An arginine sits on a strand of a Paenibacillus serine/threonine protein kinase, offering a binder both a charged tip for hydrogen bonds and a long stem to lean against. This kinase is our target, and the binder is a nanobody. All structures and binding effects here come from computation, not measurement.

Target sequence: MKEYRLPEHAVKIGSGQQGTVYRIAADRCVKLYAKARYAELECEAYCRAEGSPILPDLYEAGADYIIMEYLDGETMQSRLRRTGRLTREDAAQILDTLDEMKKRKFARIDIALFHLFFYRGGKMKIIDLVHAYSQYCAVPIVLTEGLRRMNLLESFLEHVEALDSKRLRDWDELIKRSG

Starting nanobody: QVQLVETGGGLVQPGGSLRLSCTASGFTFDFYSMRWVRQAPGKGLEWLSGISSLGSVTTYADSVKGRFTISRDNAKNTLYLQMNSLQPDDTAVYFCAASPDFPGSDWDDLDDMKYWGQGTQVTVSS

Here is the predicted structure of the unmutated complex.
Amino acid sequence: MKEYRLPEHAVKIGSGQQGTVYRIAADRCVKLYAKARYAELECEAYCRAEGSPILPDLYEAGADYIIMEYLDGETMQSRLRRTGRLTREDAAQILDTLDEMKKRKFARIDIALFHLFFYRGGKMKIIDLVHAYSQYCAVPIVLTEGLRRMNLLESFLEHVEALDSKRLRDWDELIKRSG
Amino acid sequence: QVQLVETGGGLVQPGGSLRLSCTASGFTFDFYSMRWVRQAPGKGLEWLSGISSLGSVTTYADSVKGRFTISRDNAKNTLYLQMNSLQPDDTAVYFCAASPDFPGSDWDDLDDMKYWGQGTQVTVSS
């Protein structure tokens, strides 16, 4: 079994239940997974959604790691904590991201605020695709709970009503059916 | 040996300008986000500004926004702070600080800084 060997200058930049992420170059990081199954699921998700503008580039995949683009940007969570407000443009970008996930047939149409990145050129990128095709979720529950904890949910829903009022009705209907 | 060395401090009149530099060695500079922090006489540390490892994100405390500009030159391993419209209450020792860059960290959380410079004195007085 081939094992990834960290370069000497690698710097840890994150850790969690799925594994640990290290910066290995200006434009690259490696995610070392706690379980090989996580690597399998995430690599499959990158393959199934290949070409999507919201994904980082994937450079290499192994049995228990991936090497991917280092996203040089700010997360939505970091921006919202810093500014204390969620603009209509922020809401539109969140909706566009969820729409792209639908276009790519994700089973999980949801994203945590700390996995949603502002990227260069006014674009959004996402990370953490382990459950993108293996868990069903049609309503962005993690997203909206994150916004609620920051006292920004009401603002978000007002923007969504203005941008796409049918979206709110659809979410309410889906919540009632899973009930 | 890791070093962060601030230069460019000095005495300046109110309304004046200074440019601080912070030169880094002993670590991979372009993997680290950087901060400017100051400590006025008898006060605690005050976060002023931050810049991401590749320079795409810059942030400022309200007290300096519009007057100070952070920048970096990764080819020279150097961080800069351009300070304009200086006032007497900007008098402080100014430090640069470094932390591994990851987008989820708070810019003003000084407890997470891995490396600190020794500081350079800025005095604004008539």
């Amino acid at each position: 079994m081939k094992e990834y060997r960290l370069p000497e200058h690698a710097v840890k930049i994150g850790s969690g239940q799925q594994g640990t992420v290290y910066r290995i170059a200006a434009d690259r990081c490696v995610k070392l997974y706690a379980k090989a199954r996580y690597a399998e699921l995430e690599c499959e998700a990158y393959c199934r959604a290949e070409g999507s503008p919201i994904l980082p580039d994937l450079y290499e995949a192994g049995a228990d790691y991936i090497i991917m683009e280092y996203l040089d940007g700010e997360t939505m969570q970091s921006r919202l904590r810093r500014t204390g407000r969620l603009t209509r443009e922020d809401a539109a970008q969140i909706l566009d991201t969820l729409d792209e996930m639908k276009k790519r047939k994700f089973a999980r149409i949801d994203i945590a605020l700390f996995h949603l990145f502002f990227y260069r050129g006014g674009k959004m990128k996402i990370i953490d695709l382990v459950h993108a095709y293996s868990q069903y979720c049609a309503v962005p529950i993690v997203l909206t709970e994150g916004l609620r904890r920051m006292n920004l949910l009401e603002s978000f829903l007002e923007h969504v009503e203005a941008l796409d009022s049918k979206r709110l009705r659809d979410w309410d209907e889906l919540i009632k059916r899973s009930g | 040996q890791v070093q962060l060395v601030e230069t460019g401090g000095g005495l300046v009149q109110p309304g004046g300008s200074l440019r601080l530099s912070c030169t880094a060695s002993g670590f991979t500079f372009d993997f680290y986000s950087m901060r400017w922090v100051r400590q006025a006489p008898g006060k605690g540390l005050e976060w002023l500004s931050g810049i991401s490892s590749l320079g795409s994100v810059t942030t400022y405390a309200d007290s300096v926004k519009g007057r100070f500009t952070i920048s970096r030159d990764n080819a020279k391993n150097t961080l800069y702070l351009q300070m304009n419209s200086l006032q007497p209450d900007d008098t402080a020792v100014y430090f640069c600080a470094a932390s591994p860059d990851f987008p989820g960290s708070d810019w003003d959380d000084l407890d997470d800084m891995k490396y600190w410079g020794q500081g350079t004195q800025v005095t604004v007085s008539s």

Numbering runs sequentially along each chain, without an antibody scheme. The arginine is target R23, initially met by the nanobody's D30 and F31 from CDR1 and S53 from CDR2. CDR2 also lies along the target loop around D72, while CDR3 reaches target V11, I13, Y70 and F117. Every swap alters the nanobody, starting from the best design so far, the baseline.

## Trial 1: Moving a ring

What does F102->I/P103->Y do in CDR3?

Result: Predicted affinity holds about steady, so the baseline stays. I102 touches target I13 as phenylalanine did. Y103 keeps proline's contact with target F117, spreads onto nearby side chains and hydrogen-bonds to the I13 and L71 backbones. Losing the ring at 102 may offset those gains.

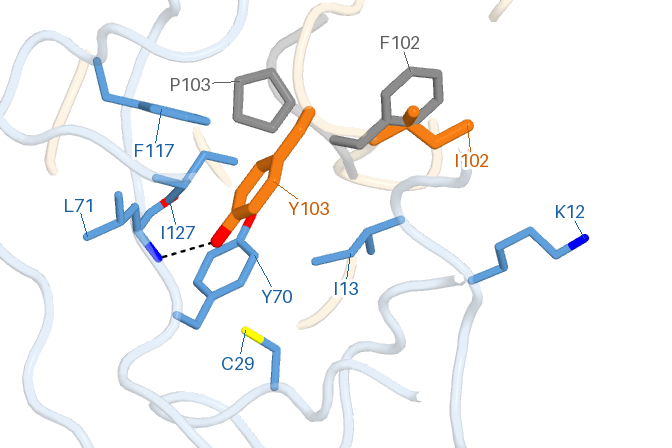
F102->I/P103->Y near target I13, L71 and F117, with old side chains gray, new ones orange and target residues blue. Here and below, any dashes link polar atoms that lie close in one sampled model; the description keeps to bonds found in a majority of the models.

## Trial 2: Lysine and tyrosine

How does S52->K/F102->Y fare?

Result: It is predicted to improve binding and becomes the baseline. In CDR2, S52 only grazed target D72, whereas the longer lysine rests on G73. Y102 stays against target I13, and binder Y32 gains contact with target V11. Either swap could be responsible.

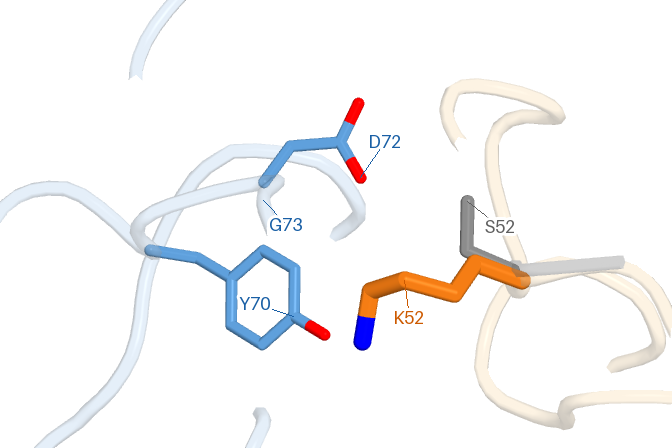
S52->K beside target Y70, D72 and G73.

## Trial 3: Arginine in CDR2

What comes of L54->R/S105->L?

Result: Predicted binding is little changed, and neither swap stays. Like leucine, R54 touches target A26 and D72, adding a hydrogen bond and a salt bridge, respectively. Repulsion from nearby target R23 may cancel the benefit. In CDR3, L105's backbone bonds to target S78, previously only brushed.

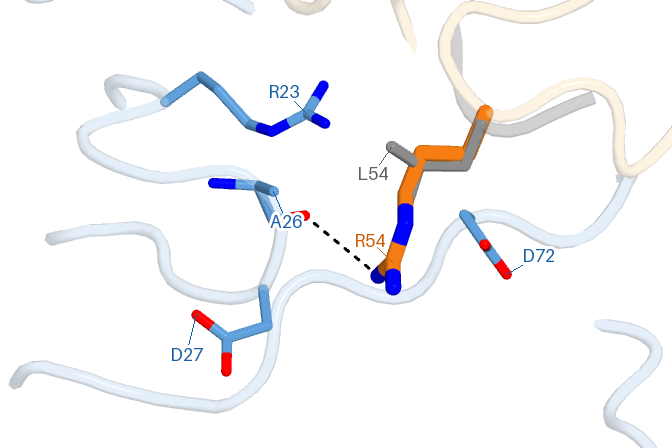
L54->R among target R23, A26 and D72.

## Trial 4: Smaller side chains

What if CDR3 is trimmed with D101->G/S105->A?

Result: Predicted affinity falls, so the baseline stands. Glycine gives up D101's hydrogen bonds to target Y70, while position 105 still just skims target S78. CDR2 gains bonds to target D72, apparently too little to compensate.

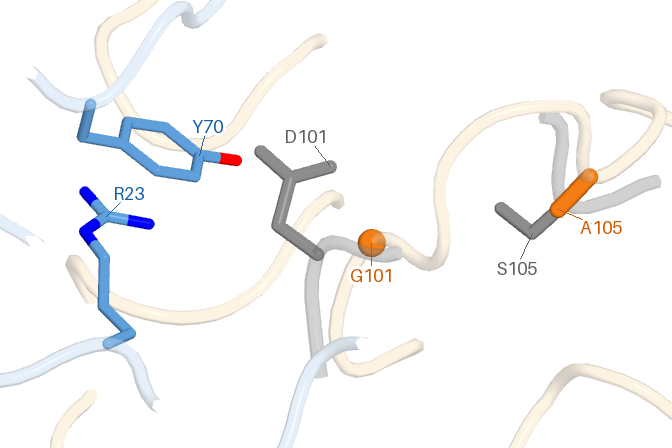
D101->G/S105->A with target R23 and Y70.

## Trial 5: Facing the helix

How does CDR3 respond to G104->S/D106->F?

Result: The pair is predicted to strengthen binding and joins the baseline. Both positions previously did little at the interface. Now S104 touches target F114 and bonds through its backbone to Q77, while F106 lies against target Q77 and R81, whose long side chains can support a ring. Binder W107 also bonds to target E74, and binder D108 forms a salt bridge with R81, so the benefit may be spread along the loop.

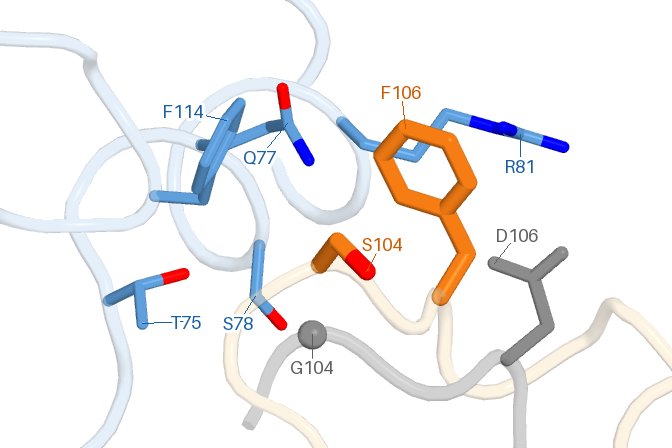
G104->S/D106->F near target Q77, R81 and F114.

## Trial 6: A hydroxyl and a charge

Does F31->Y/S56->K change things?

Result: It is predicted to impair binding and is dropped. Y31 keeps phenylalanine's contacts and adds hydrogen bonds to target H9 and the I24 and A25 backbones. In CDR2, K56 loses serine's bond to the target D72 backbone. That loss, or the cost of stripping water from the new hydroxyl, may outweigh the additions.

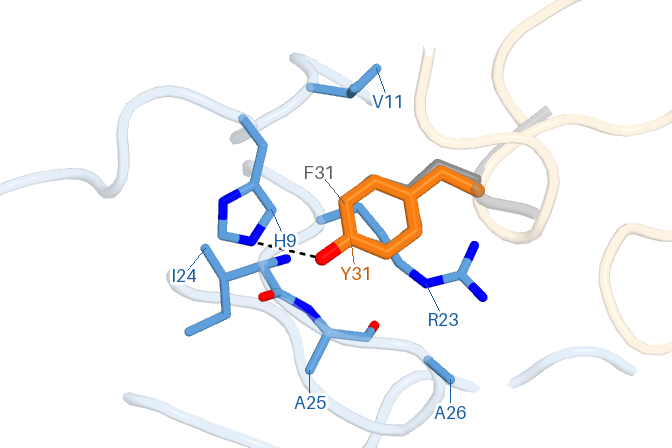
F31->Y among target H9, R23, I24 and A25.

## Trial 7: Polar replacements

What follows from L54->Q/P103->S?

Result: Predicted affinity falls sharply, and the baseline remains. Q54 keeps target D72 but loses A26. S103 keeps target F117 and gains a backbone bond to T75, but loses F114. Binder D30 also releases target R23. Less nonpolar contact and a floppier CDR3 are plausible causes.

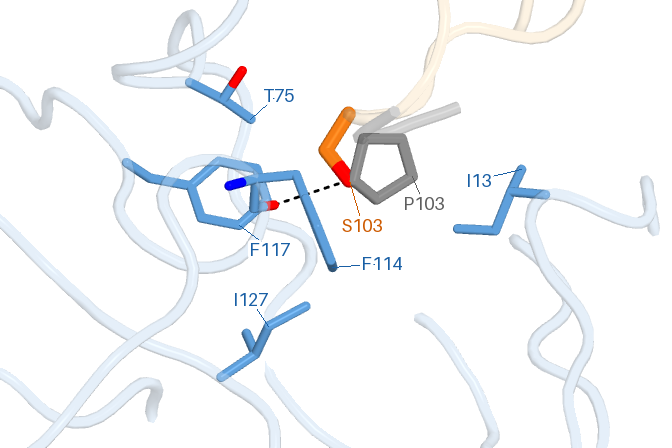
P103->S near target T75, F114 and F117.

## Trial 8: Threonine and glutamate

Where does Y32->T/S104->E lead?

Result: The swaps are predicted to weaken binding, so both go. In CDR1, the shorter T32 no longer reaches target V11. E104 bonds to target T75, Q77 and S78 and pairs with R81, but binder D108 loses its own bridge to R81, and binder F106 and W107 each shed contact. The glutamate may simply displace useful interactions.

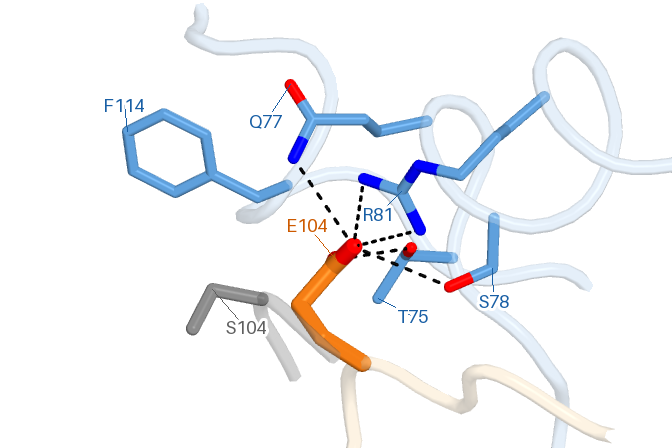
S104->E beside target T75, Q77, S78 and R81.

## Trial 9: Serines to amides

What about S56->N/S105->N?

Result: Predicted affinity falls, leaving the baseline in place. N56 keeps serine's bond to the target D72 backbone and engages that residue further, while N105 remains at the fringe of target S78. These contacts do not explain the decline.

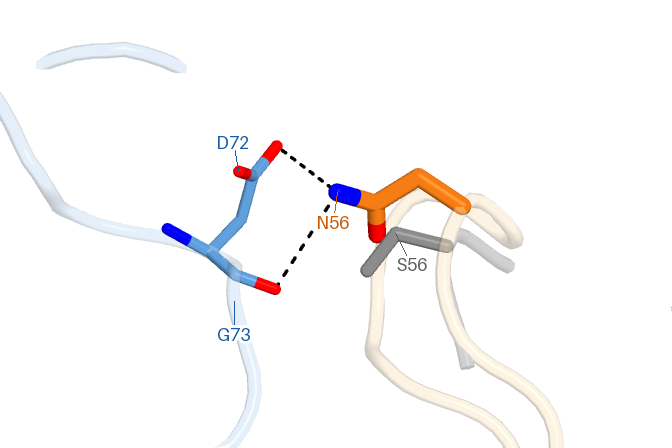
S56->N next to target D72 and G73.

## Trial 10: Added bulk in CDR3

What happens with S99->T/P103->Y?

Result: Predicted affinity rises, giving a new baseline. Proline touched target F114 and F117. Tyrosine's broad ring covers the hydrophobic I13, V21, F117 and I127, and its backbone bonds to that of I13. Position 99 makes no lasting contact either way, so Y103 looks the likelier contributor, though it is never tested alone and brought no net gain alongside I102.

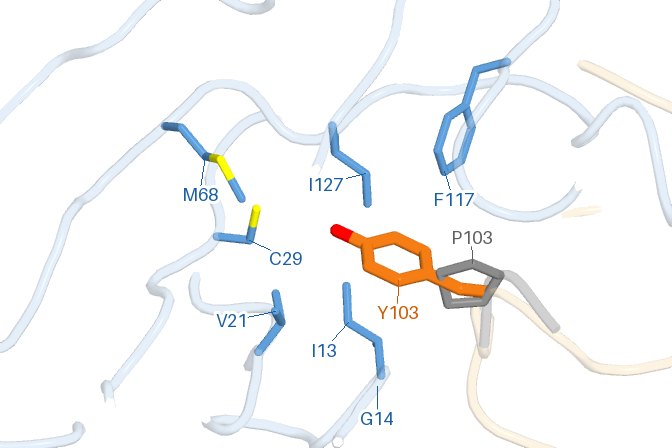
P103->Y among target I13, V21, F117 and I127.

## Trial 11: Histidine and lysine

How does S53->H/F106->K turn out?

Result: It is predicted to impair binding severely and is discarded. The variant cannot be placed reliably, so its contacts are unknown. Histidine may crowd the spot where S53 bonded to target R23, and lysine would put positive charge beside target R81.

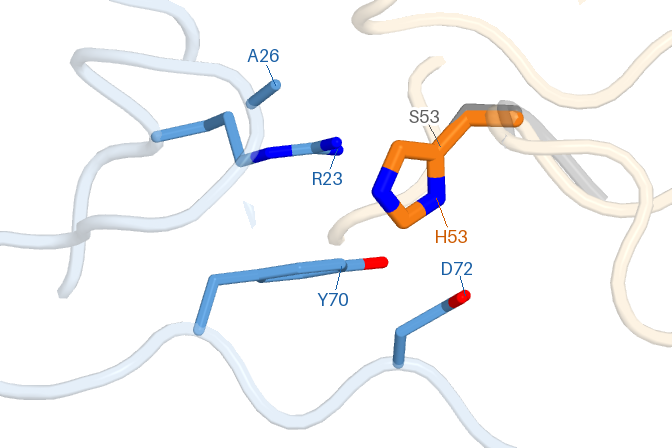
S53->H, overlaid on the baseline's pose, near target R23, Y70 and D72.

## Trial 12: Rings to acids

What is the effect of F31->E/F106->D?

Result: Predicted affinity falls steeply, so both phenylalanines stay. No trustworthy binding arrangement emerges. The rings lay against target R23 and R81, respectively, which suggests that opposite charge is a poor substitute for broad packing in at least one of these spots.

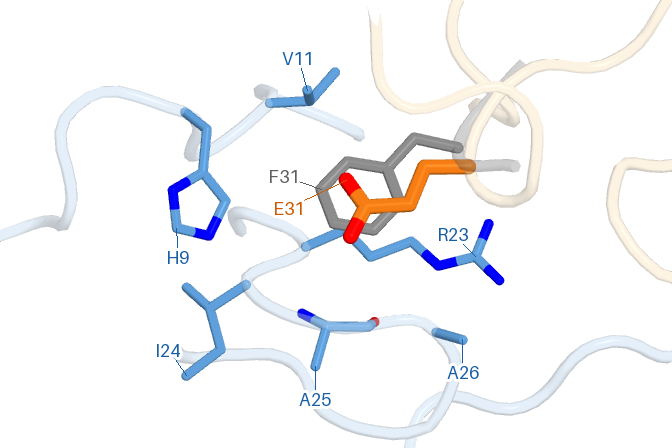
F31->E with target H9, V11 and R23.

## Trial 13: Revisiting 52 and 102

What does K52->S/Y102->R bring?

Result: This combination is predicted to weaken binding and is not kept. S52 trades lysine's contact with target G73 for a bond to D72. R102 keeps target I13 but loses K12, perhaps through charge repulsion. Binder Y103 also loses its backbone bond to I13 and its contact with target V21.

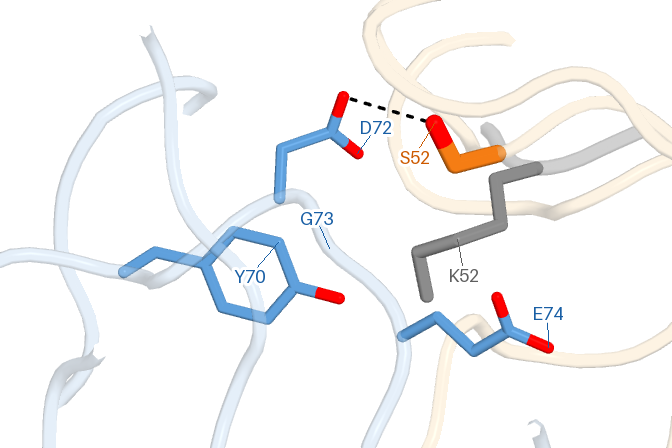
K52->S beside target D72, G73 and E74.

## Trial 14: A pair of glutamates

How is S53->E/P100->E received?

Result: Predicted affinity falls a long way, and the baseline holds. S53 bonded to target R23, and P100 in CDR3 rested on target V11, but the new placement is too uncertain to read. Glutamate may be too long for the first spot or too polar for the second.

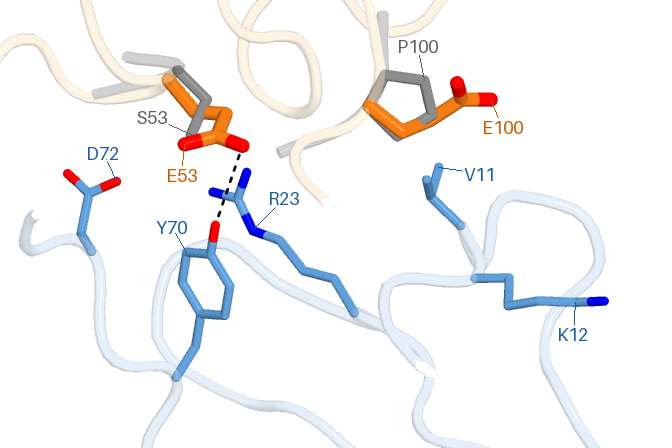
S53->E/P100->E near target V11, R23 and D72.

## Trial 15: Methionine and valine

What changes with D30->M/L54->V?

Result: The pair is predicted to weaken binding greatly and is set aside. M30 touches target A26 but lacks D30's backbone bond to target R23. The shorter V54 keeps target D72 and loses A26. Trial 7 shares both losses, hinting that they matter.

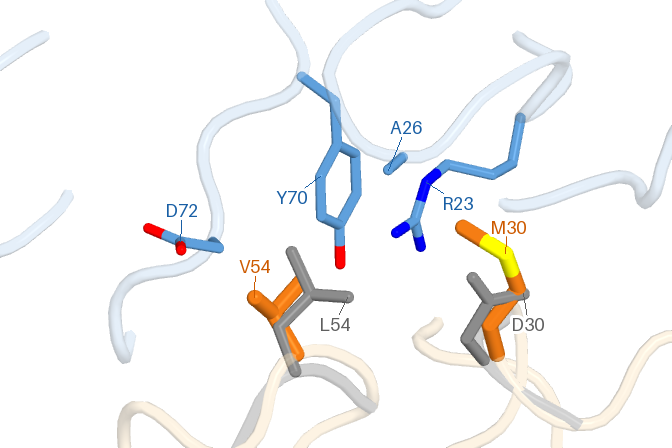
D30->M/L54->V around target R23, A26 and D72.

## What this target wants

The best design comes from trial 10 and carries S52->K/S99->T/F102->Y/P103->Y/G104->S/D106->F. Its predicted binding is far stronger than the starting nanobody's, and its interface is modelled with confidence.

Final nanobody: QVQLVETGGGLVQPGGSLRLSCTASGFTFDFYSMRWVRQAPGKGLEWLSGIKSLGSVTTYADSVKGRFTISRDNAKNTLYLQMNSLQPDDTAVYFCAATPDYYSSFWDDLDDMKYWGQGTQVTVSS

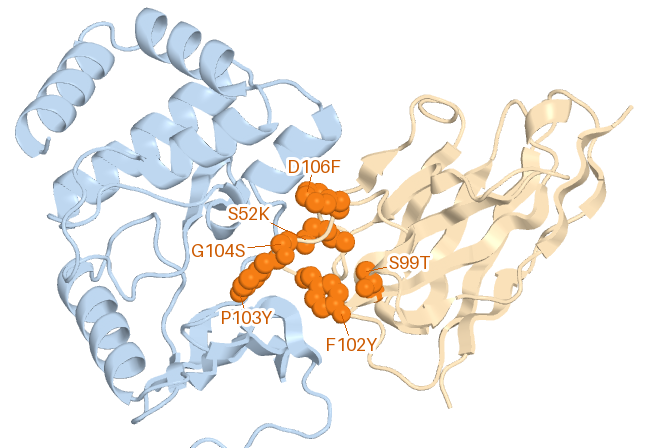
The final complex, with the target pale blue, the binder pale orange and side chains that differ from the start as orange spheres.

The predictions favor aromatic rings across the interface: binder F31 against target H9, V11 and R23 through A25, Y102 on target K12 and I13, Y103 in the hydrophobic patch around target V21 and F117, and F106 on target Q77 and R81.

Around these, they favor a small hydrogen-bonding residue at binder position 53, a side chain at 54 that reaches target A26, and proline at 100. They also favor preserving the polar links from binder D30's backbone to target R23, D101 to target Y70, W107 to target E74 and S78, and D108 to target R81.

Because swaps come in pairs, each single-position preference is an inference. Still, the predictions argue against replacing the rings with charges, enlarging binder S53 or S56, or adding hydrogen bonds at the expense of established contacts.